Side-chain swaps in a nanobody against a CBS domain protein

The target is a CBS domain-containing protein from Actinomycetes, possibly one domain of it: MRARDLAVPFPTITVATSVLEAARLLAGHNLPGLIVVDAAGCPVTVLPGTQVLRLVIPGYCREDPTLARMIDEPSADMFLRGAEGRTVADLLPSERPEPPVVAPEATVLEVAAVMAQKRSPLVAVAPPRRPMVGGITLDALLDRMLAA

The starting nanobody is: QVQLVESGGGSVQAGGSLRLSCAASGYTDSLYTMGWFRQAPGKEREGVAALLTGRDFKYYADSVKGRFTVSLDNAKNTVYLQMNSLKPEDTALYYCAASETNVLALSDPLVIYYWGQGTQVTVSA

In silico complex, binder last:
Amino acid sequence: MRARDLAVPFPTITVATSVLEAARLLAGHNLPGLIVVDAAGCPVTVLPGTQVLRLVIPGYCREDPTLARMIDEPSADMFLRGAEGRTVADLLPSERPEPPVVAPEATVLEVAAVMAQKRSPLVAVAPPRRPMVGGITLDALLDRMLAA
Amino acid sequence: QVQLVESGGGSVQAGGSLRLSCAASGYTDSLYTMGWFRQAPGKEREGVAALLTGRDFKYYADSVKGRFTVSLDNAKNTVYLQMNSLKPEDTALYYCAASETNVLALSDPLVIYYWGQGTQVTVSA
């Protein structure tokens, strides 16, 4: 069995998707993360669900979560409302590690290794520099491996 | 070469219901996202609802969530918008849209859509 046999249609976003839309998509379908593609549909990055939170909270709260205790509720609401004008591009670092992407011919063990190395509950399946074929979640991978 | 043809628009009183249909024809095998946008006079076109054609993923604008339902009949290549509890502010020209990407977003300028010609929905008080 190869990655193409496990891959299923999976919703994507682009760097131009609004931060609030991205967060709503993640939450509305209980997705483990988001796959970011370019205009041609080629994977650019994969954001695990916890990484999406980096898009909506202040940077200083990410570095020291106890600072969130010092922010009153009206100020916290203002940060979330401030995300309304931002896109995914506005919050991504300029240099990114290679995303968790596997070729369609990748083995099940190779998919598992990429998920573990990248600490990602989700990989995109795509040929090099080609549009995404689909996605594989950790749950789907484990279901297949444990059924063997 | 994809063609999208909307139907089902019309006039209703507030609280009423309408069902829009959009039949897709041509090279439809590469359409991975389909949905509905609307444009009221003097306003920017906005996304209403979208779905992936290959799986049951749907996304709605906040203003219509709970009142509108998007659905797909794969056998007919037809996407529907069931609009319930209509309000005067739902009055707009409704466009069917389709994309060759899996991007499920209502306000992403990088997504290139095929567009229908639109069908008018008018909701009177």

The site takes in the target's loop from V8 to T17, a helical face carrying E21, R24, L25 and H29, and nearby residues including L31, M132 and V133. The nanobody meets it mainly through CDR2 and CDR3, with its residues numbered sequentially along the chain. All structures and effects here come from computation, and none from experiment. Each mutant is made from, and compared with, the current lead, which at first is the starting nanobody.

What does F57W do in CDR2?

Result: Predicted binding is greatly reduced. The binder's F57 rests against P11, H29 and L31 of the target, whereas the tryptophan mutant cannot be placed reliably. The larger double ring may not fit among those side chains, so phenylalanine stays.

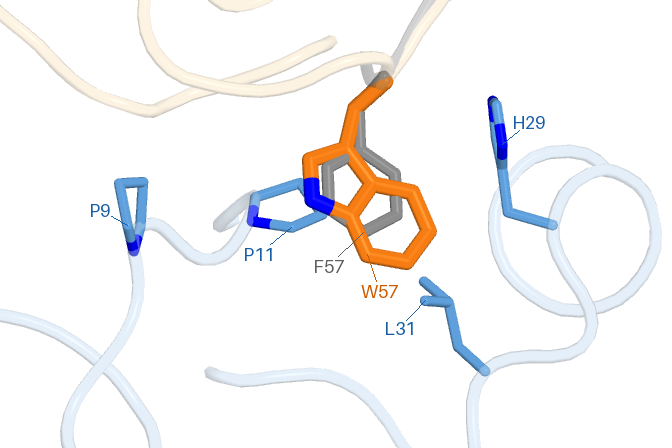
F57W beside target P9, P11, H29 and L31, with the old side chain gray, the new one orange and target residues blue. The close-ups each come from a single predicted structure, whose polar contacts are dashed; a bond that most other predictions lack is treated as absent in the text.

How does D108L fare in CDR3?

Result: It sharply reduces predicted binding and is dropped. D108 hydrogen bonds to the target's T14 and T17, including the T17 backbone, and lies against T14 and A16. The mutant has no dependable binding geometry. Leucine's side chain cannot accept hydrogen bonds, which probably leaves these polar groups without a partner.

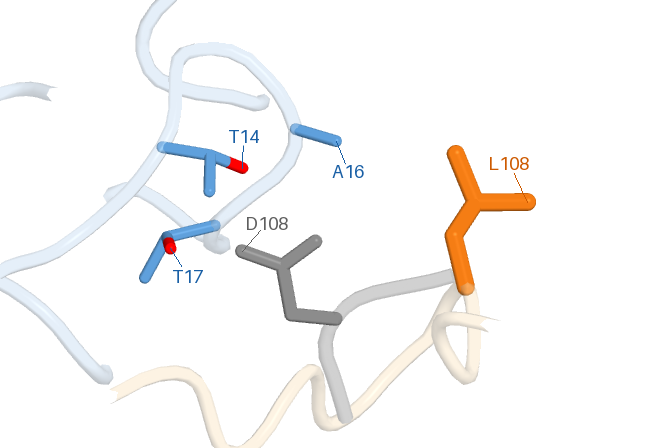
D108L laid onto the earlier design's pose, with target T14, A16 and T17.

What follows from R55I in CDR2?

Result: Predicted binding is reduced, and arginine is kept. R55 lies along the target's V8 and P9 and hydrogen bonds to the P9 backbone. Isoleucine touches both residues but loses the bond, while the binder's A105 gains contact with target E21. A short, branched, uncharged side chain seems less suited here than a long, basic one.

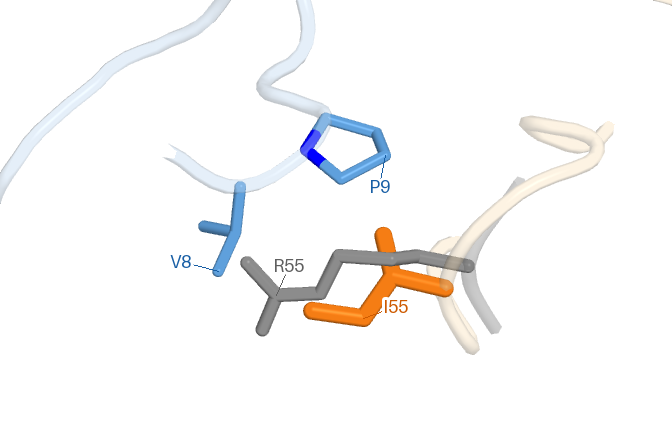
R55I next to target V8 and P9.

What happens with V103K in CDR3?

Result: The swap leaves predicted binding much reduced and is discarded. V103 sits against the target's T12 and T14, with its backbone hydrogen bonded to T12. With lysine, the complex is too uncertain to interpret. A long, charged chain may be hard to accommodate where compact valine fits.

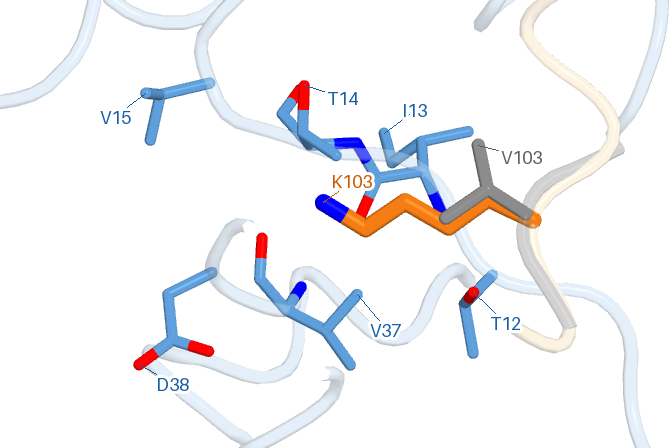
V103K overlaid on the earlier design's pose, among target T12, T14, V15 and V37.

What is the effect of N102H in CDR3?

Result: Predicted binding is improved, and this mutant becomes the current lead. N102 holds the target's T12 through backbone hydrogen bonds and touches M132. Histidine preserves all of this and adds contact with the side of the site formed by P9 and T12. Its flat ring probably covers this surface better than the small amide does.

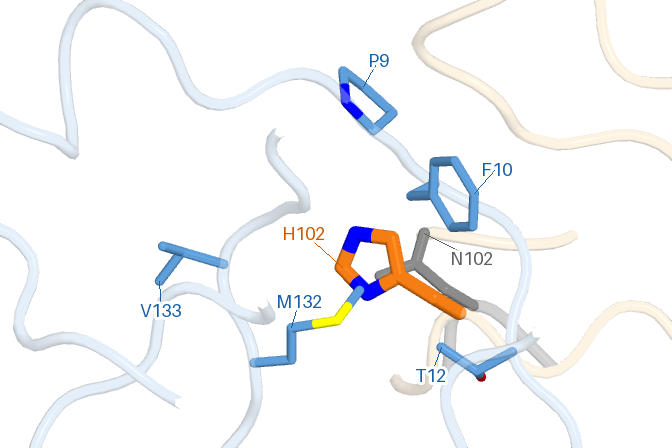
N102H with target P9, F10, T12, M132 and V133.

How does R55K compare in CDR2?

Result: Predicted binding is essentially unchanged, so the current lead keeps arginine. Lysine still touches the target's P9 but gives up the V8 contact and the hydrogen bond to the P9 backbone. That bond therefore looks dispensable, and its loss alone is unlikely to explain R55I. Length or positive charge, which lysine shares with arginine, may matter more.

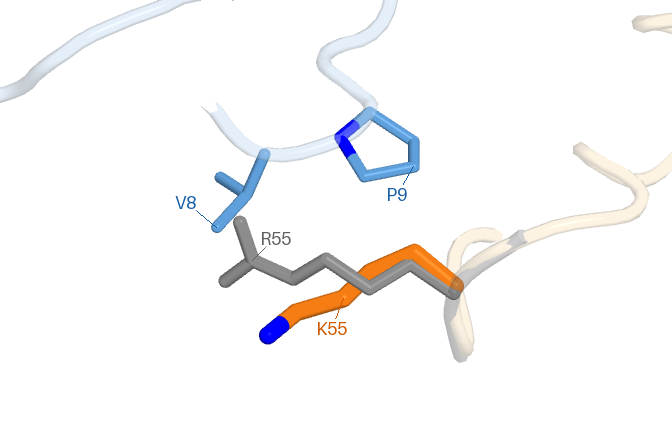
R55K alongside target V8 and P9.

What does L52V do in CDR2?

Result: Predicted binding is strongly reduced, and leucine stays. In the current lead, L52 nestles against the target's nonpolar run of P9, F10 and P11. No trustworthy arrangement emerges with valine. It is shorter and branches closer to the backbone, so it may fail to match that surface.

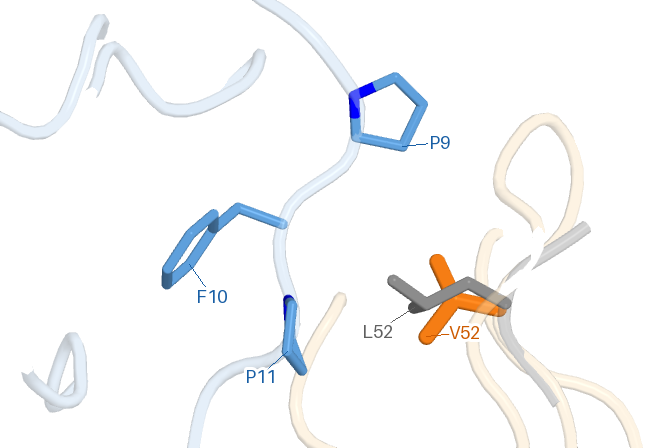
L52V superimposed on the earlier design's pose, with target P9, F10 and P11.

And L52F at the same position?

Result: Here too predicted binding is greatly reduced, and the swap is dropped. Phenylalanine touches the same target residues, P9, F10 and P11, but the binder's R55 loses its hydrogen bond to P9. Since R55K tolerates that loss, the contacts do not account for so large a drop. The position may need leucine's particular shape.

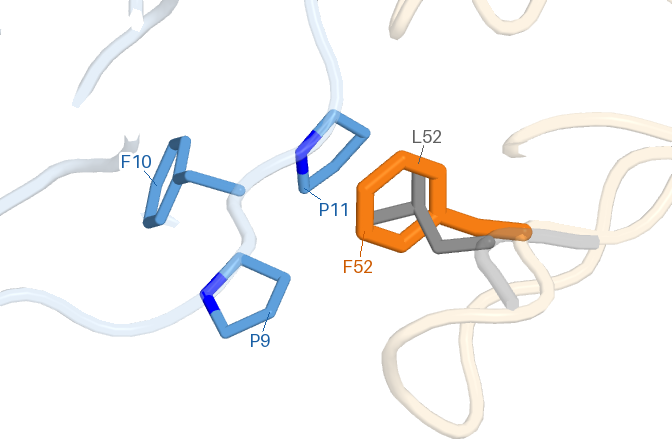
L52F against target P9, F10 and P11.

What comes of L106K in CDR3?

Result: It reduces predicted binding severely and is not kept. L106 hydrogen bonds to the target's E21 through its backbone, which lysine could do in principle, yet the mutant finds no convincing placement. The leucine side chain may help seat the loop in a way that a flexible, charged one cannot.

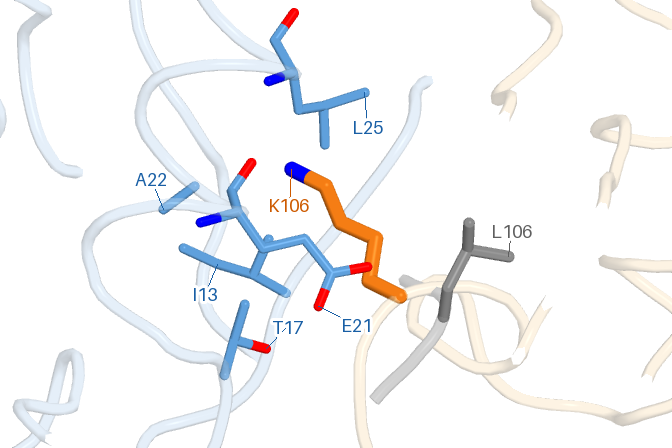
L106K laid onto the earlier design's pose, near target I13, T17, E21, A22 and L25.

How does G54M/A105N, spanning CDR2 and CDR3, perform?

Result: Predicted binding is heavily reduced, and neither swap is carried forward. G54 only grazes the target's P9, and A105 only brushes T17 and E21. Once both are enlarged, the binding arrangement becomes uncertain. There may be little room at either spot, but the pair cannot show which swap is responsible.

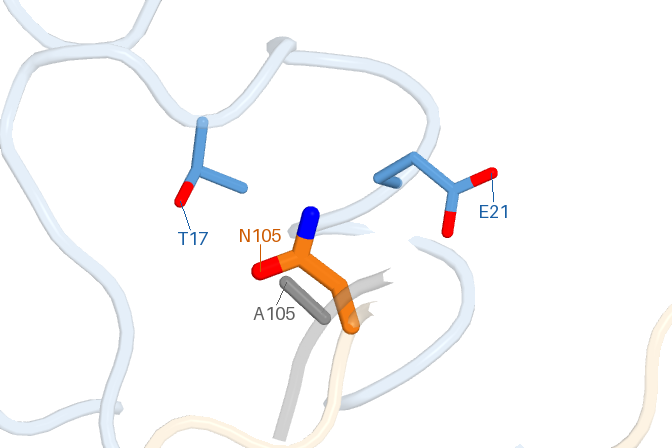
The A105N swap, with target T17 and E21.

What about L106R in CDR3?

Result: Predicted binding is again much reduced, so leucine remains. The backbone hydrogen bond from L106 to the target's E21 gives way to a complex that cannot be modelled with confidence. A positive charge near a glutamate might seem attractive, but arginine and lysine together suggest that this position prefers an uncharged, nonpolar side chain.

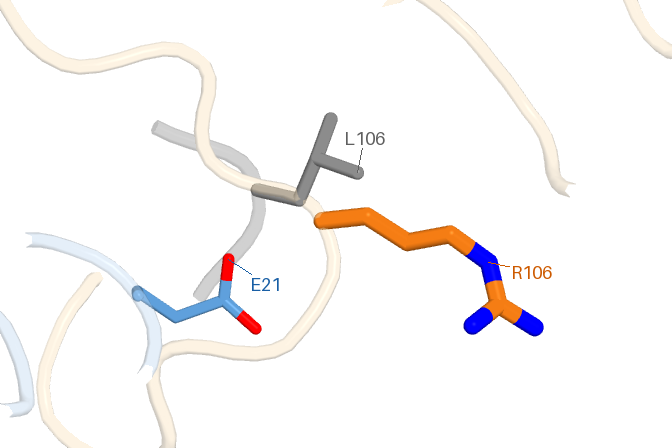
L106R beside target E21.

What happens with L52I/P109W, in CDR2 and CDR3?

Result: The pair greatly reduces predicted binding and is set aside. L52 lies against the target's P9, F10 and P11, and P109 against A16, but the mutant has no reliable position on the target. Isoleucine branches near the backbone as valine does, while tryptophan adds bulk and removes proline's rigidity. Either swap, or both, could be the cause.

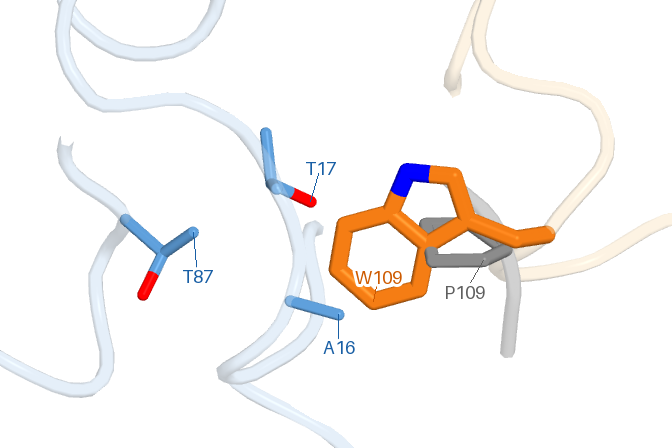
P109W overlaid on the earlier design's pose, with target A16, T17 and T87.

What does Y32N do in CDR1?

Result: Predicted binding is improved, and Y32N joins N102H in the current lead. Neither tyrosine nor asparagine makes lasting contact with the target. Elsewhere, the binder's Y59 trades contact with target R24 for L25 and H29, while R55 loses touch with V8 and L104 with L25. These shifts do not clearly explain the gain, which may be an indirect effect on how the loops sit.

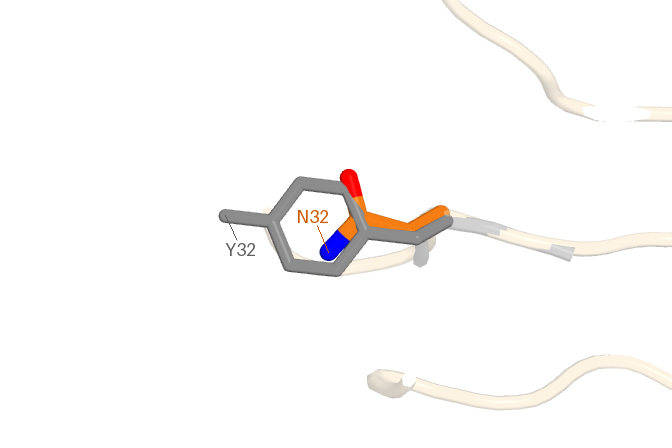
Y32N, with no target residue close enough to be drawn.

How does T101L/H102Y fare in CDR3?

Result: This pair improves predicted binding, and both swaps enter the current lead. Leucine 101, like threonine, only skims the target's A39, A40 and G41. Tyrosine 102 retains histidine's contacts with P9, T12 and M132 and adds a hydrogen bond to the V133 backbone, plausibly through its hydroxyl. Meanwhile the binder's V103 loses its hold on T12, and Y59 its contact with H29. The new bond could contribute to the gain, but neither swap is tested alone.

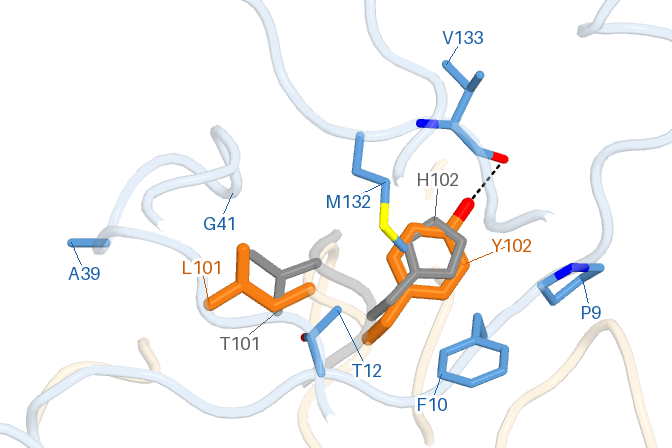
T101L/H102Y, with target P9, T12, A39, G41, M132 and V133.

What is the effect of L110G in CDR3?

Result: Predicted binding is sharply reduced, and leucine is retained. L110 covers the target's T14 and A16, whereas glycine makes no consistent contact. The binder's D108 also loses a hydrogen bond to T17, and P109 leaves A16. New backbone bonds from V103 and L104 to target T12, and closer contact between D62 and target R24, do not compensate. Leucine probably both supplies nonpolar surface and steadies its neighbors.

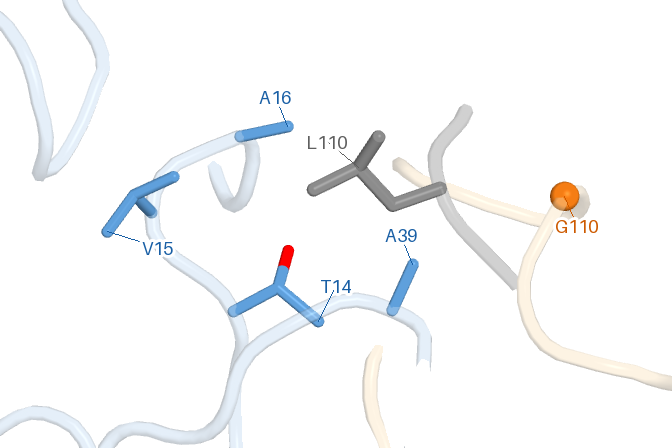
L110G near target T14, V15, A16 and A39.

What follows from F57M/S107G, in CDR2 and CDR3?

Result: Together they leave predicted binding greatly reduced, and both are dropped. Methionine keeps phenylalanine's contacts with the target's P11 and H29 but misses L31. Glycine loses the side-chain and backbone hydrogen bonds that S107 makes to target E21. The binder's Y59 also parts from L25, and D108 from A16. Both swaps remove contacts, so the loss cannot be assigned to either.

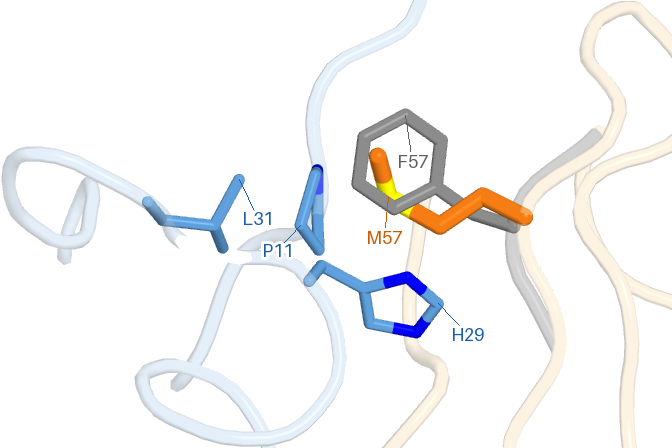
The F57M swap, with target P11, H29 and L31.

The best design overall carries Y32N/T101L/N102Y relative to the start. Its predicted binding is greatly improved, and its interface is modelled with confidence: QVQLVESGGGSVQAGGSLRLSCAASGYTDSLNTMGWFRQAPGKEREGVAALLTGRDFKYYADSVKGRFTVSLDNAKNTVYLQMNSLKPEDTALYYCAASELYVLALSDPLVIYYWGQGTQVTVSA

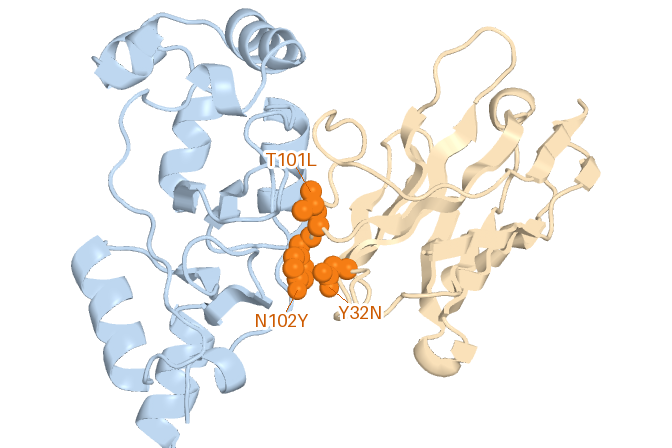
The whole final complex, with the target pale blue, the binder pale orange and side chains that differ from the start as orange spheres.

What does this target want from a binder?

The predictions favor closely fitted nonpolar side chains around the target's P9 to P11: leucine at binder position 52, and phenylalanine at 57, which also reaches H29 and L31. Position 55 does best with a long, basic residue. At 102 they favor a ring that spans P9, T12 and M132 while the backbone bonds to T12. Tyrosine, which also reaches V133, is the best choice seen there, in combination with L101. Away from the interface, asparagine is preferred to tyrosine at 32.

The rest of CDR3 pairs polar anchors with nonpolar support. D108 hydrogen bonds to the target's T14 and T17, while P109 and L110 cover A16. S107 and the L106 backbone engage target E21, and L104 rests on P11 and L25. Outside CDR3, Y59 bonds to E21, the K58 backbone to H29, and D62 forms a salt bridge with R24, though positions 58, 59, 62 and 104 are untested.

The predictions argue against resizing L52, enlarging F57, putting isoleucine at 55, placing positive charges at 103 or 106, making 108 hydrophobic, or stripping the side chain from 110. Swaps at 54, 105, 107 and 109 are disfavored only as members of pairs, so their individual effects remain open.